The target is a CdiI immunity protein domain-containing protein from Bacillota.

Target sequence: MNGELNLETFKYFLECYFNVSANYDELDRLINEFNSSENQKYRQQLRFELEQILQLDNWNVVQKFVKSYGMRNMNEEKLKWLILRILNNLK

Starting minibinder sequence: MKLSRRKEKREKEKEEFMEKAKLFFLENPEVYEEVKKESKEVKTLEDAVIYYADNHPEIREFVQ

Structure prediction before any mutation:
């Protein structure tokens, strides 16, 4: 089994949209900025990556990833909320 | 071009947030000491911000 996930678009989202400087109540606005500012390729890649995260169901890996690139120490509940919120608002 | 400007803008916002959030701990050293007791991974002011800010709205109010 290849245990490697390609999360480069999620990394980009965390670094360039939802880093530590953003409050949680800004998330919807930042997702909409991503929708309007990035092309369909990036939007499709982000959706695919987040769907892979949900199927993987390994939240320790996701937590370390988000801590590294988003500078946030989020628990499993917040991580699931984040992933689903992005998926629900991506166009 | 747009990508480069957005990344630069977000990096500046991150740096400004981190600098102001570190001031929170400098002005509230008892909170900083408590955070260091709660987590051995917290060695620096930056570590403390990453550990603390997400669950504590008072630091985000301070930064605003």
């Amino acid at each position: 089994m290849n245990g490697e996930l390609n999360l480069e678009t999620f990394k980009y989202f965390l670094e360039c949209y939802f880093n530590v400087s953003a409050n949680y109540d800004e998330l919807d606005r930042l997702i909409n900025e991503f929708n309007s500012s990035e092309n369909q390729k990036y939007r499709q890649q982000l959706r695919f990556e987040l769907e892979q995260i949900l199927q993987l169901d390994n939240w320790n890996v996701v937590q370390k990833f988000v801590k590294s690139y988003g500078m946030r120490n989020m628990n499993e509940e917040k991580l699931k909320w984040l992933i689903l919120r992005i998926l629900n608002n991506l166009k | 071009m747009k990508l480069s400007r957005r990344k630069e803008k977000r990096e500046k916002e991150k740096e400004e947030f981190m600098e102001k959030a570190k001031l929170f701990f400098l002005e509230n050293p008892e909170v900083y000491e408590e955070v260091k007791k709660e987590s051995k991974e917290v060695k620096t002011l930056e570590d403390a911000v990453i550990y603390y800010a997400d669950n504590h709205p008072e630091i985000r109010e301070f930064v605003q």

Every structure and outcome described here is a computed prediction, and none has been verified by measurement.

## Candidate 1: P57E

Predicted affinity with P57E: improved. Position 57 lies in the binder's fourth helix, where neither proline nor glutamate keeps a lasting contact with the target. The gains come elsewhere: binder Ile50 settles against target Arg72, and binder Asp54 hydrogen-bonds to the backbone of target Asn73. Removing a rigid proline may let this region sit more comfortably. This candidate becomes the template, the design on which further mutations are made.

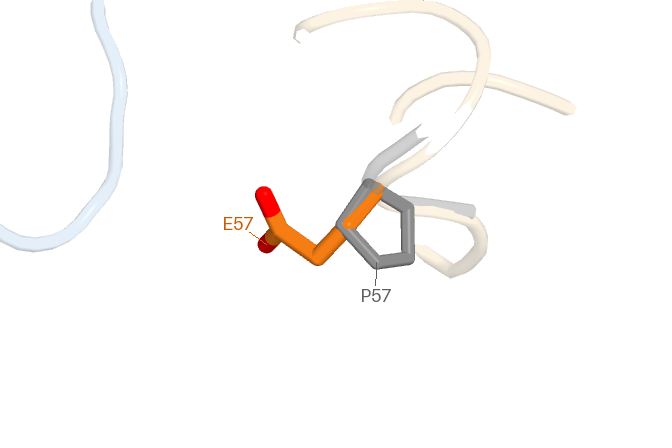
P57E, with the old side chain in gray and the new one in orange; target residues, blue in close-ups, are too distant to appear here. In every panel, a dashed line is a polar contact in that particular model; the text goes by what most predictions agree on, which may be fewer bonds.

## Candidate 2: R60Y

R60Y is expected to weaken the complex. Arg60, in the binder's fourth helix, hydrogen-bonds to target Asn23 and the Val20 backbone, despite lying near the like charge of target Arg72. Tyrosine bonds to the target backbone at Val20 and Ala22 and rests against Ser21, Ala22 and Asn23.

Farther away, however, binder Glu41 and Ile50 let go of target Lys67, and binder Asp54 stops packing against Arg72. Accommodating the ring may cost more than it returns. The template keeps Arg60.

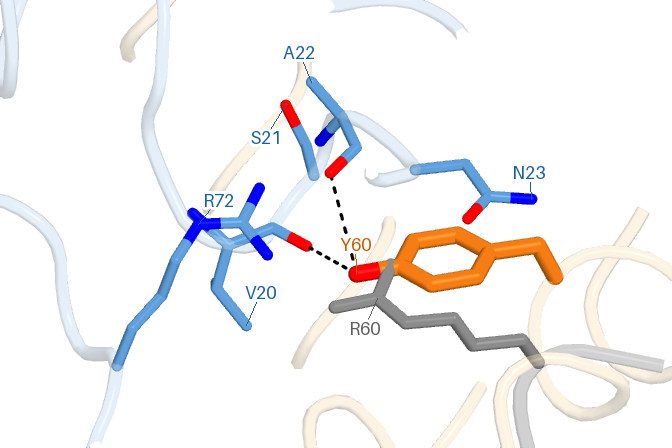
R60Y beside target Val20, Ser21, Ala22, Asn23 and Arg72.

## Candidate 3: D54P

Think of D54P as a predicted downgrade to binding. From a binder loop, Asp54 forms a salt bridge with target Arg72 and hydrogen-bonds to target Tyr24 and the Asn73 backbone, while its own backbone bonds to target Lys78. With proline, the binder cannot be placed reliably on the target. Proline removes the polar side chain and restricts the backbone, and either could be responsible. Asp54 stays.

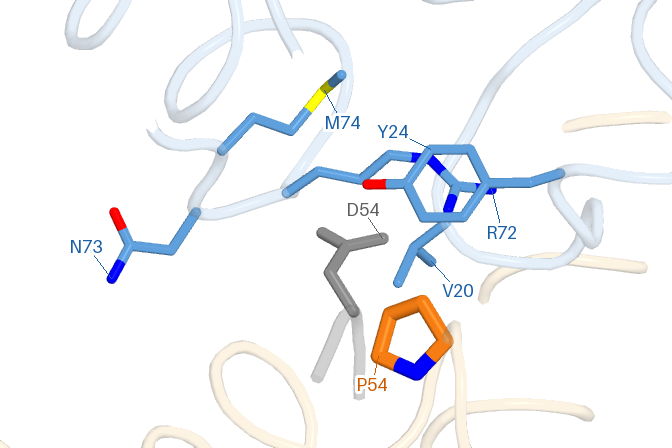
D54P with target Val20, Tyr24, Arg72, Asn73 and Met74.

## Candidate 4: Y51I

Y51I is modelled to make the binder hold the target about as well as before. Tyr51, in the binder's third helix, only grazes target Asn73, whereas isoleucine packs against it. Meanwhile, binder Asp54 gains a salt bridge to target Lys78 but gives up its packing against target Arg72 and its bond to the Asn73 backbone. The exchanges seem to cancel, and the mutation is not kept.

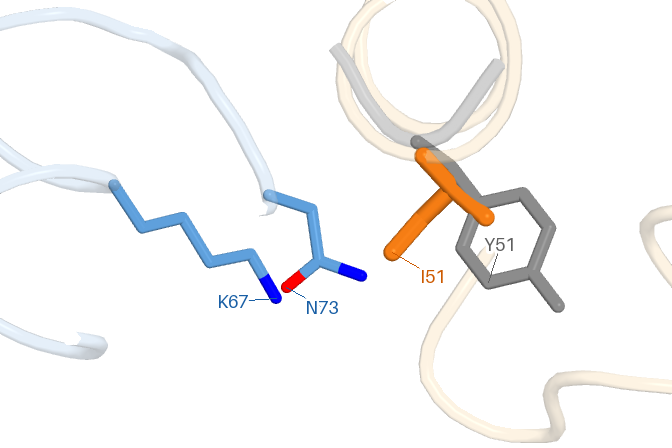
Y51I near target Lys67 and Asn73.

## Candidate 5: R60L

Under R60L, computed affinity goes down sharply. Leucine's hydrocarbon side chain cannot supply the hydrogen bonds that binder Arg60 makes to target Val20 and Asn23. No dependable bound arrangement emerges, so blaming those bonds is an inference from chemistry. The template is unchanged.

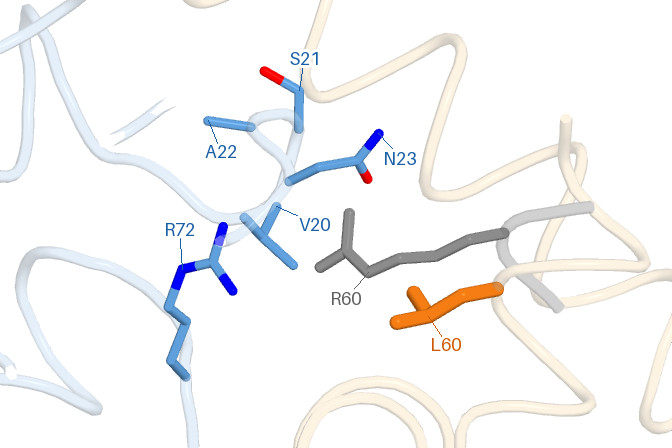
R60L alongside the target's Val20 to Asn23 loop and Arg72.

## Candidate 6: R60K

The complex bearing R60K is predicted to be looser than the template's. Lysine preserves the positive charge of binder Arg60, yet the binder's placement becomes uncertain. Charge alone appears insufficient: arginine's longer reach and flat, hydrogen-bonding tip may better suit the target loop around Val20. Lysine is not adopted.

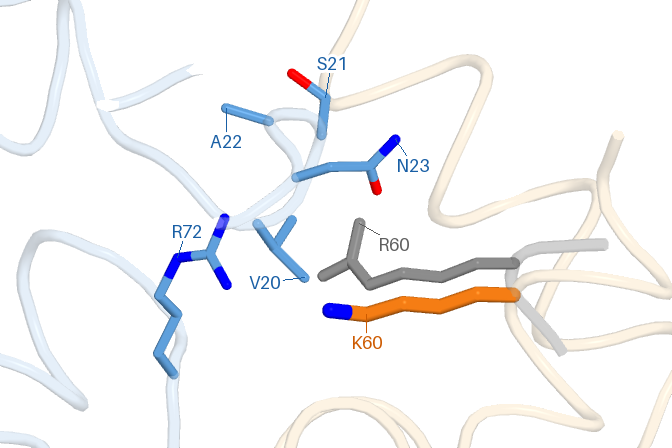
R60K with target Val20 through Asn23, plus Arg72.

## Candidate 7: D54H

Predicted affinity with D54H: essentially unaltered. The binder's loop loses aspartate's links to target Tyr24 and Arg72. Histidine instead leans on target Lys67 and Met71, with a backbone-to-backbone hydrogen bond to Asn73.

The binder shifts, and its Lys14 and Met18 leave target Met71. Binder Glu57 now packs against Tyr24 and forms a salt bridge with Arg72, plausibly covering for the missing aspartate. With no clear gain, the template retains Asp54.

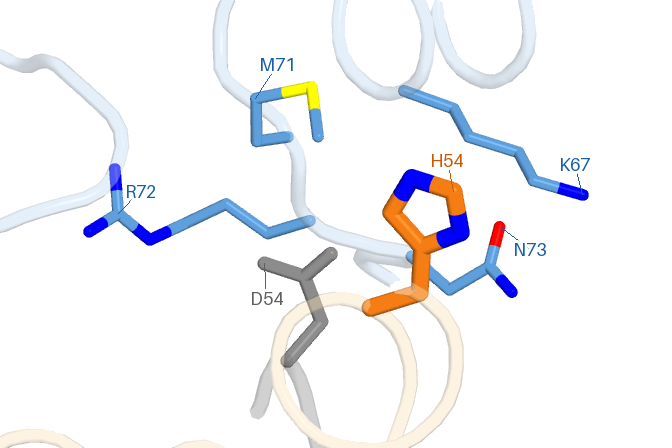
D54H, with the old binder overlaid on the new pose, beside target Lys67, Met71, Arg72 and Asn73.

## Candidate 8: R10S

R10S is expected to strengthen the complex. In the binder's first helix, Arg10 lies against target Cys16 and hydrogen-bonds to the backbone of target Tyr17. Serine keeps the Cys16 contact and bonds instead to target Asn19 and the Glu15 backbone.

Nearby, binder Arg6 trades a hydrogen bond to target Ser37 for one to the Cys16 backbone. A small polar residue may help the helix nestle against the target's main chain. R10S joins P57E in the template.

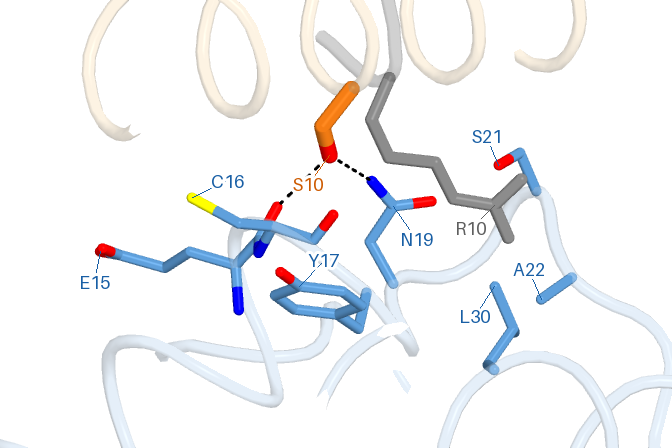
R10S among target residues including Glu15, Cys16, Tyr17 and Asn19.

## Candidate 9: E46P

Think of E46P as a large downgrade to predicted binding. Glu46, in the binder's third helix, rests against target Met71, while proline finds no stable partner. Binder Lys14 and Met18 also lose Met71, and the salt bridge from binder Glu41 to target Lys67 breaks.

The first helix picks up contacts with target Asn19 and Glu33, but they do not appear to compensate. Proline may distort the third helix and unseat this side of the interface. The mutation is dropped.

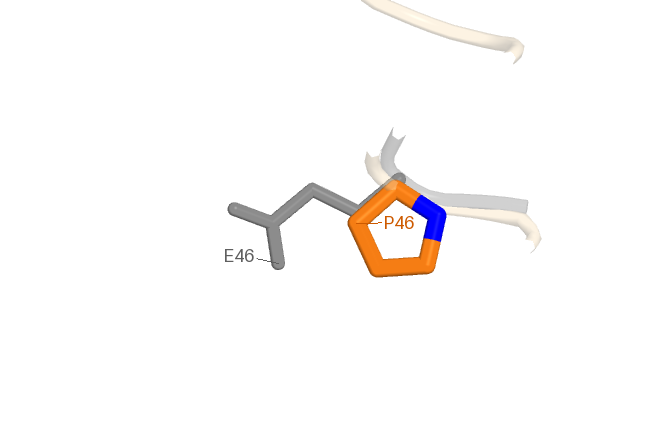
E46P, with the old binder overlaid on the new pose and no target residue near enough to draw.

## Candidate 10: R60H

R60H is predicted to make the binder grip the target far less well. Histidine can form hydrogen bonds, but it is probably too short to reproduce those from binder Arg60 to target Val20 and Asn23. The modelled complex is too uncertain to check this. Arginine remains in the template.

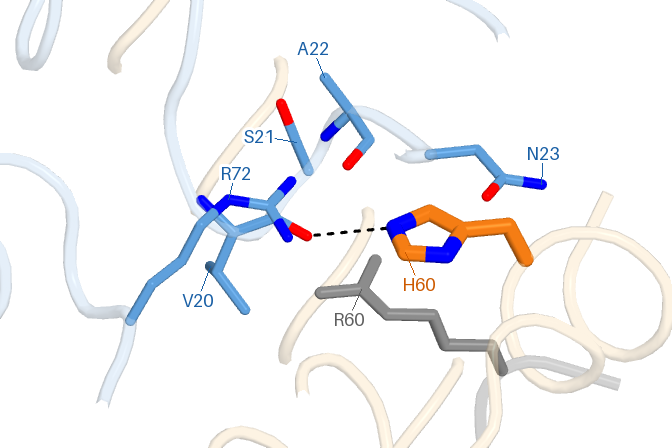
R60H next to target Val20, Ser21, Ala22, Asn23 and Arg72.

## Candidate 11: K14M

Under K14M, modelled affinity falls steeply. Lys14, in the binder's first helix, touches target Met71. Methionine keeps that contact and adds packing against target Asn19 and Val20.

Yet binder Met18 and Glu46 both lose Met71, and binder Ile50 loses target Lys67. A long side chain pressed against the Asn19 and Val20 loop may lever other parts of the binder away. The template stays as it is.

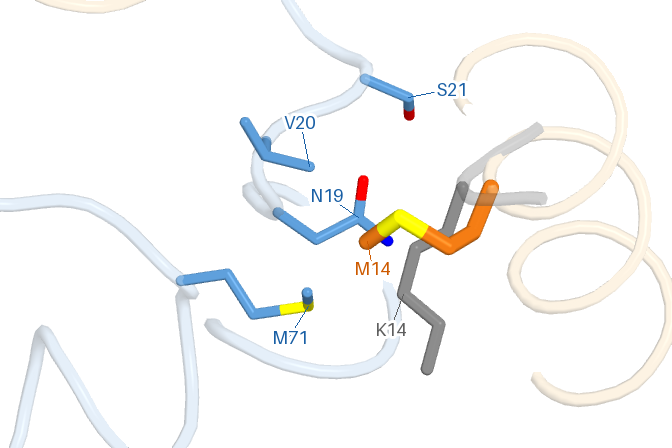
K14M with target Asn19, Val20, Ser21 and Met71.

## Candidate 12: R60F

The complex bearing R60F is expected to be far looser than the template's, and no trustworthy binding geometry is found. Phenylalanine has no side-chain donor to replace binder Arg60's bonds to target Val20 and Asn23. Tyrosine, which differs by a hydroxyl, kept a defined pose on an earlier template, suggesting that hydrogen bonding matters more here than bulk. R60F is set aside.

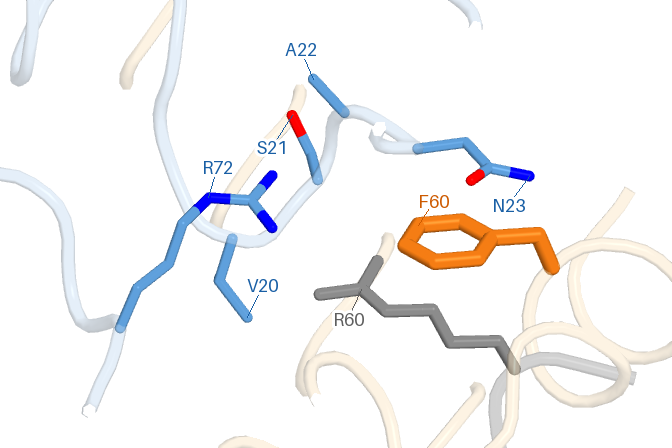
R60F beside the target's Val20 to Asn23 stretch and Arg72.

## Candidate 13: F17W

Predicted affinity with F17W: about the same. From the binder's first helix, either ring lies against target Val20 and Ser21. Binder Lys14 gains contact with target Asn19, while binder Met18 slips off target Met71. The site seems to have room for a larger aromatic without rewarding it, and Phe17 stays.

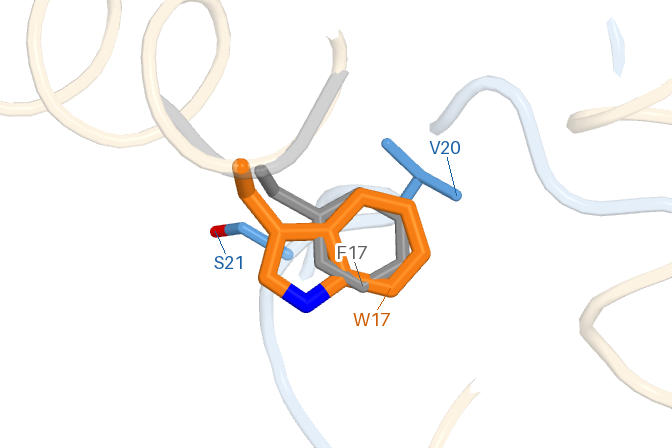
F17W next to target Val20 and Ser21.

## Candidate 14: K14Q

K14Q is expected to weaken the complex greatly. Glutamine exchanges binder Lys14's contact with target Met71 for packing against target Asn19 and Val20. New hydrogen bonds appear, including one from binder Glu13 to Asn19.

As with methionine, though, binder Met18 and Glu46 lose Met71, and binder Ile50 loses target Lys67. The same losses with a polar and a nonpolar residue point to shape or placement as the likely problem. The mutation is not carried forward.

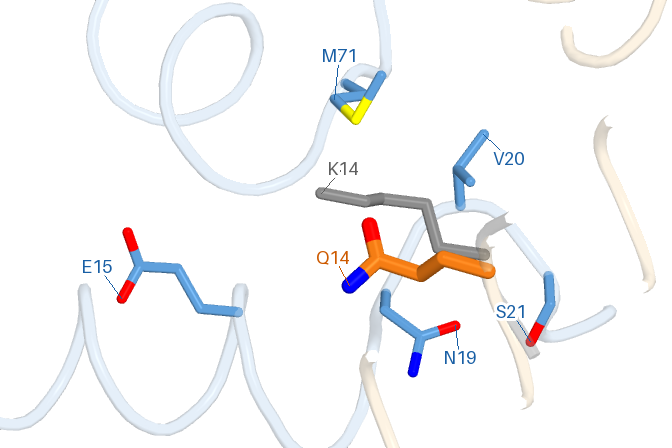
K14Q among target Glu15, Asn19, Val20, Ser21 and Met71.

## Candidate 15: E61K

Think of E61K as an upgrade to predicted binding. Neither residue at this position in the binder's fourth helix maintains contact with the target. Elsewhere, binder Lys14 gains packing against target Asn19, and binder Ser10 loses its hydrogen bond to that residue. These contacts do not explain the improvement. E61K enters the template alongside P57E and R10S.

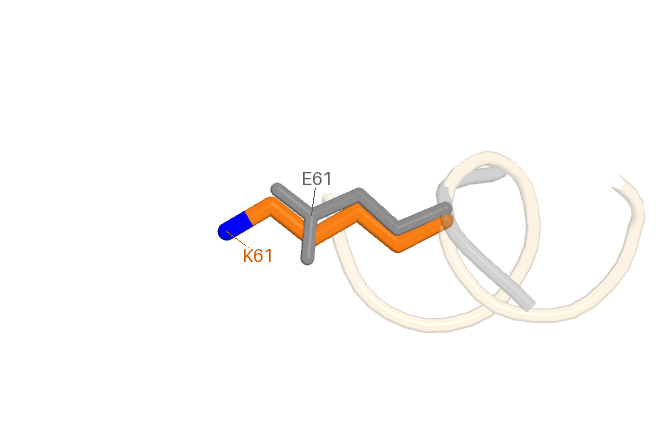
E61K, with no target residue close enough to be shown.

## Candidate 16: L3K+K14A

L3K+K14A is predicted to make the binder hold the target better. Both positions are in the binder's first helix. Leu3 has no persistent contact in the template, whereas Lys3 lies against target Tyr12 and Tyr42 and hydrogen-bonds to Tyr42. Lysine's long carbon chain and polar tip suit tyrosine's ring and hydroxyl.

Binder Lys14 packs against target Asn19 and Met71, while Ala14 merely brushes target Asn19, Val20 and Ser21. Binder Ser10 and Glu13 gain hydrogen bonds to Asn19, and binder Arg6 gains one to target Tyr17. Alanine may leave the loop room that methionine and glutamine do not, but neither mutation is tested alone, so the credit cannot be divided. Both are kept.

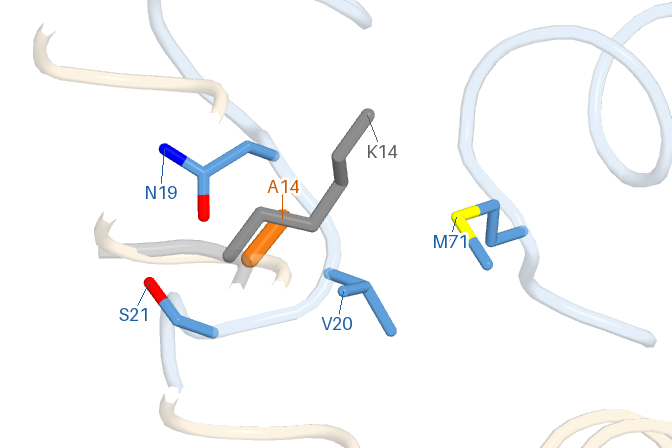
K14A beside target Asn19, Val20, Ser21 and Met71.

## The resulting design

The best design overall carries L3K+R10S+K14A+P57E+E61K. It is predicted to bind far better than the starting minibinder, with a confidently modelled interface.

Final sequence: MKKSRRKEKSEKEAEEFMEKAKLFFLENPEVYEEVKKESKEVKTLEDAVIYYADNHEEIRKFVQ

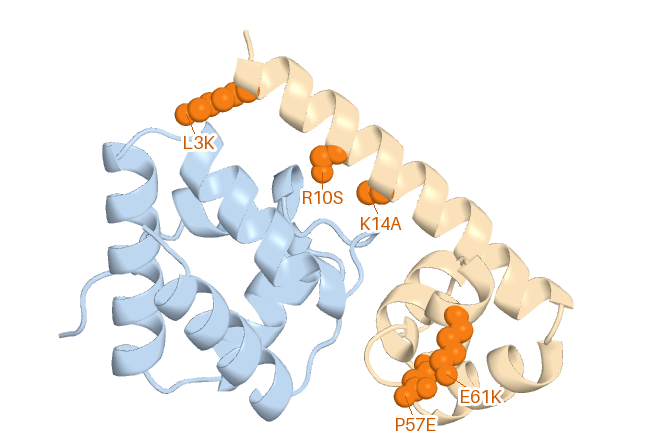
The whole final complex, with the target in pale blue, the binder in pale orange and the side chains that differ from the start as orange spheres.

## What this target wants

Along the binder's first helix, the predictions favor polar side chains that both pack and bond. Lys3 meets target Tyr12 and Tyr42, Arg6 pairs with target Glu33, and Lys7 pairs with target Glu15. A small serine is preferred to arginine at position 10, where it joins binder Glu13 in bonding to target Asn19. Alanine suits position 14, at least together with Lys3, and either phenylalanine or tryptophan at 17 covers target Val20 and Ser21.

The rest of the modelled interface draws on binder Glu41 pairing with target Lys67, and on binder Glu46 and Ile50 packing against target Met71. Binder Asp54 engages target Tyr24 and Arg72, although histidine is tolerated in a shifted pose. Binder position 60 favors arginine, whose long side chain can donate hydrogen bonds to the target backbone at Val20 and Ala22. Without lasting target contacts of their own, binder Glu57 and Lys61 are also preferred.

The predictions argue against proline at binder positions 46 and 54, methionine or glutamine at 14, and every replacement tried at 60. They also caution against extra local packing that costs the binder its hold on target Lys67 and Met71.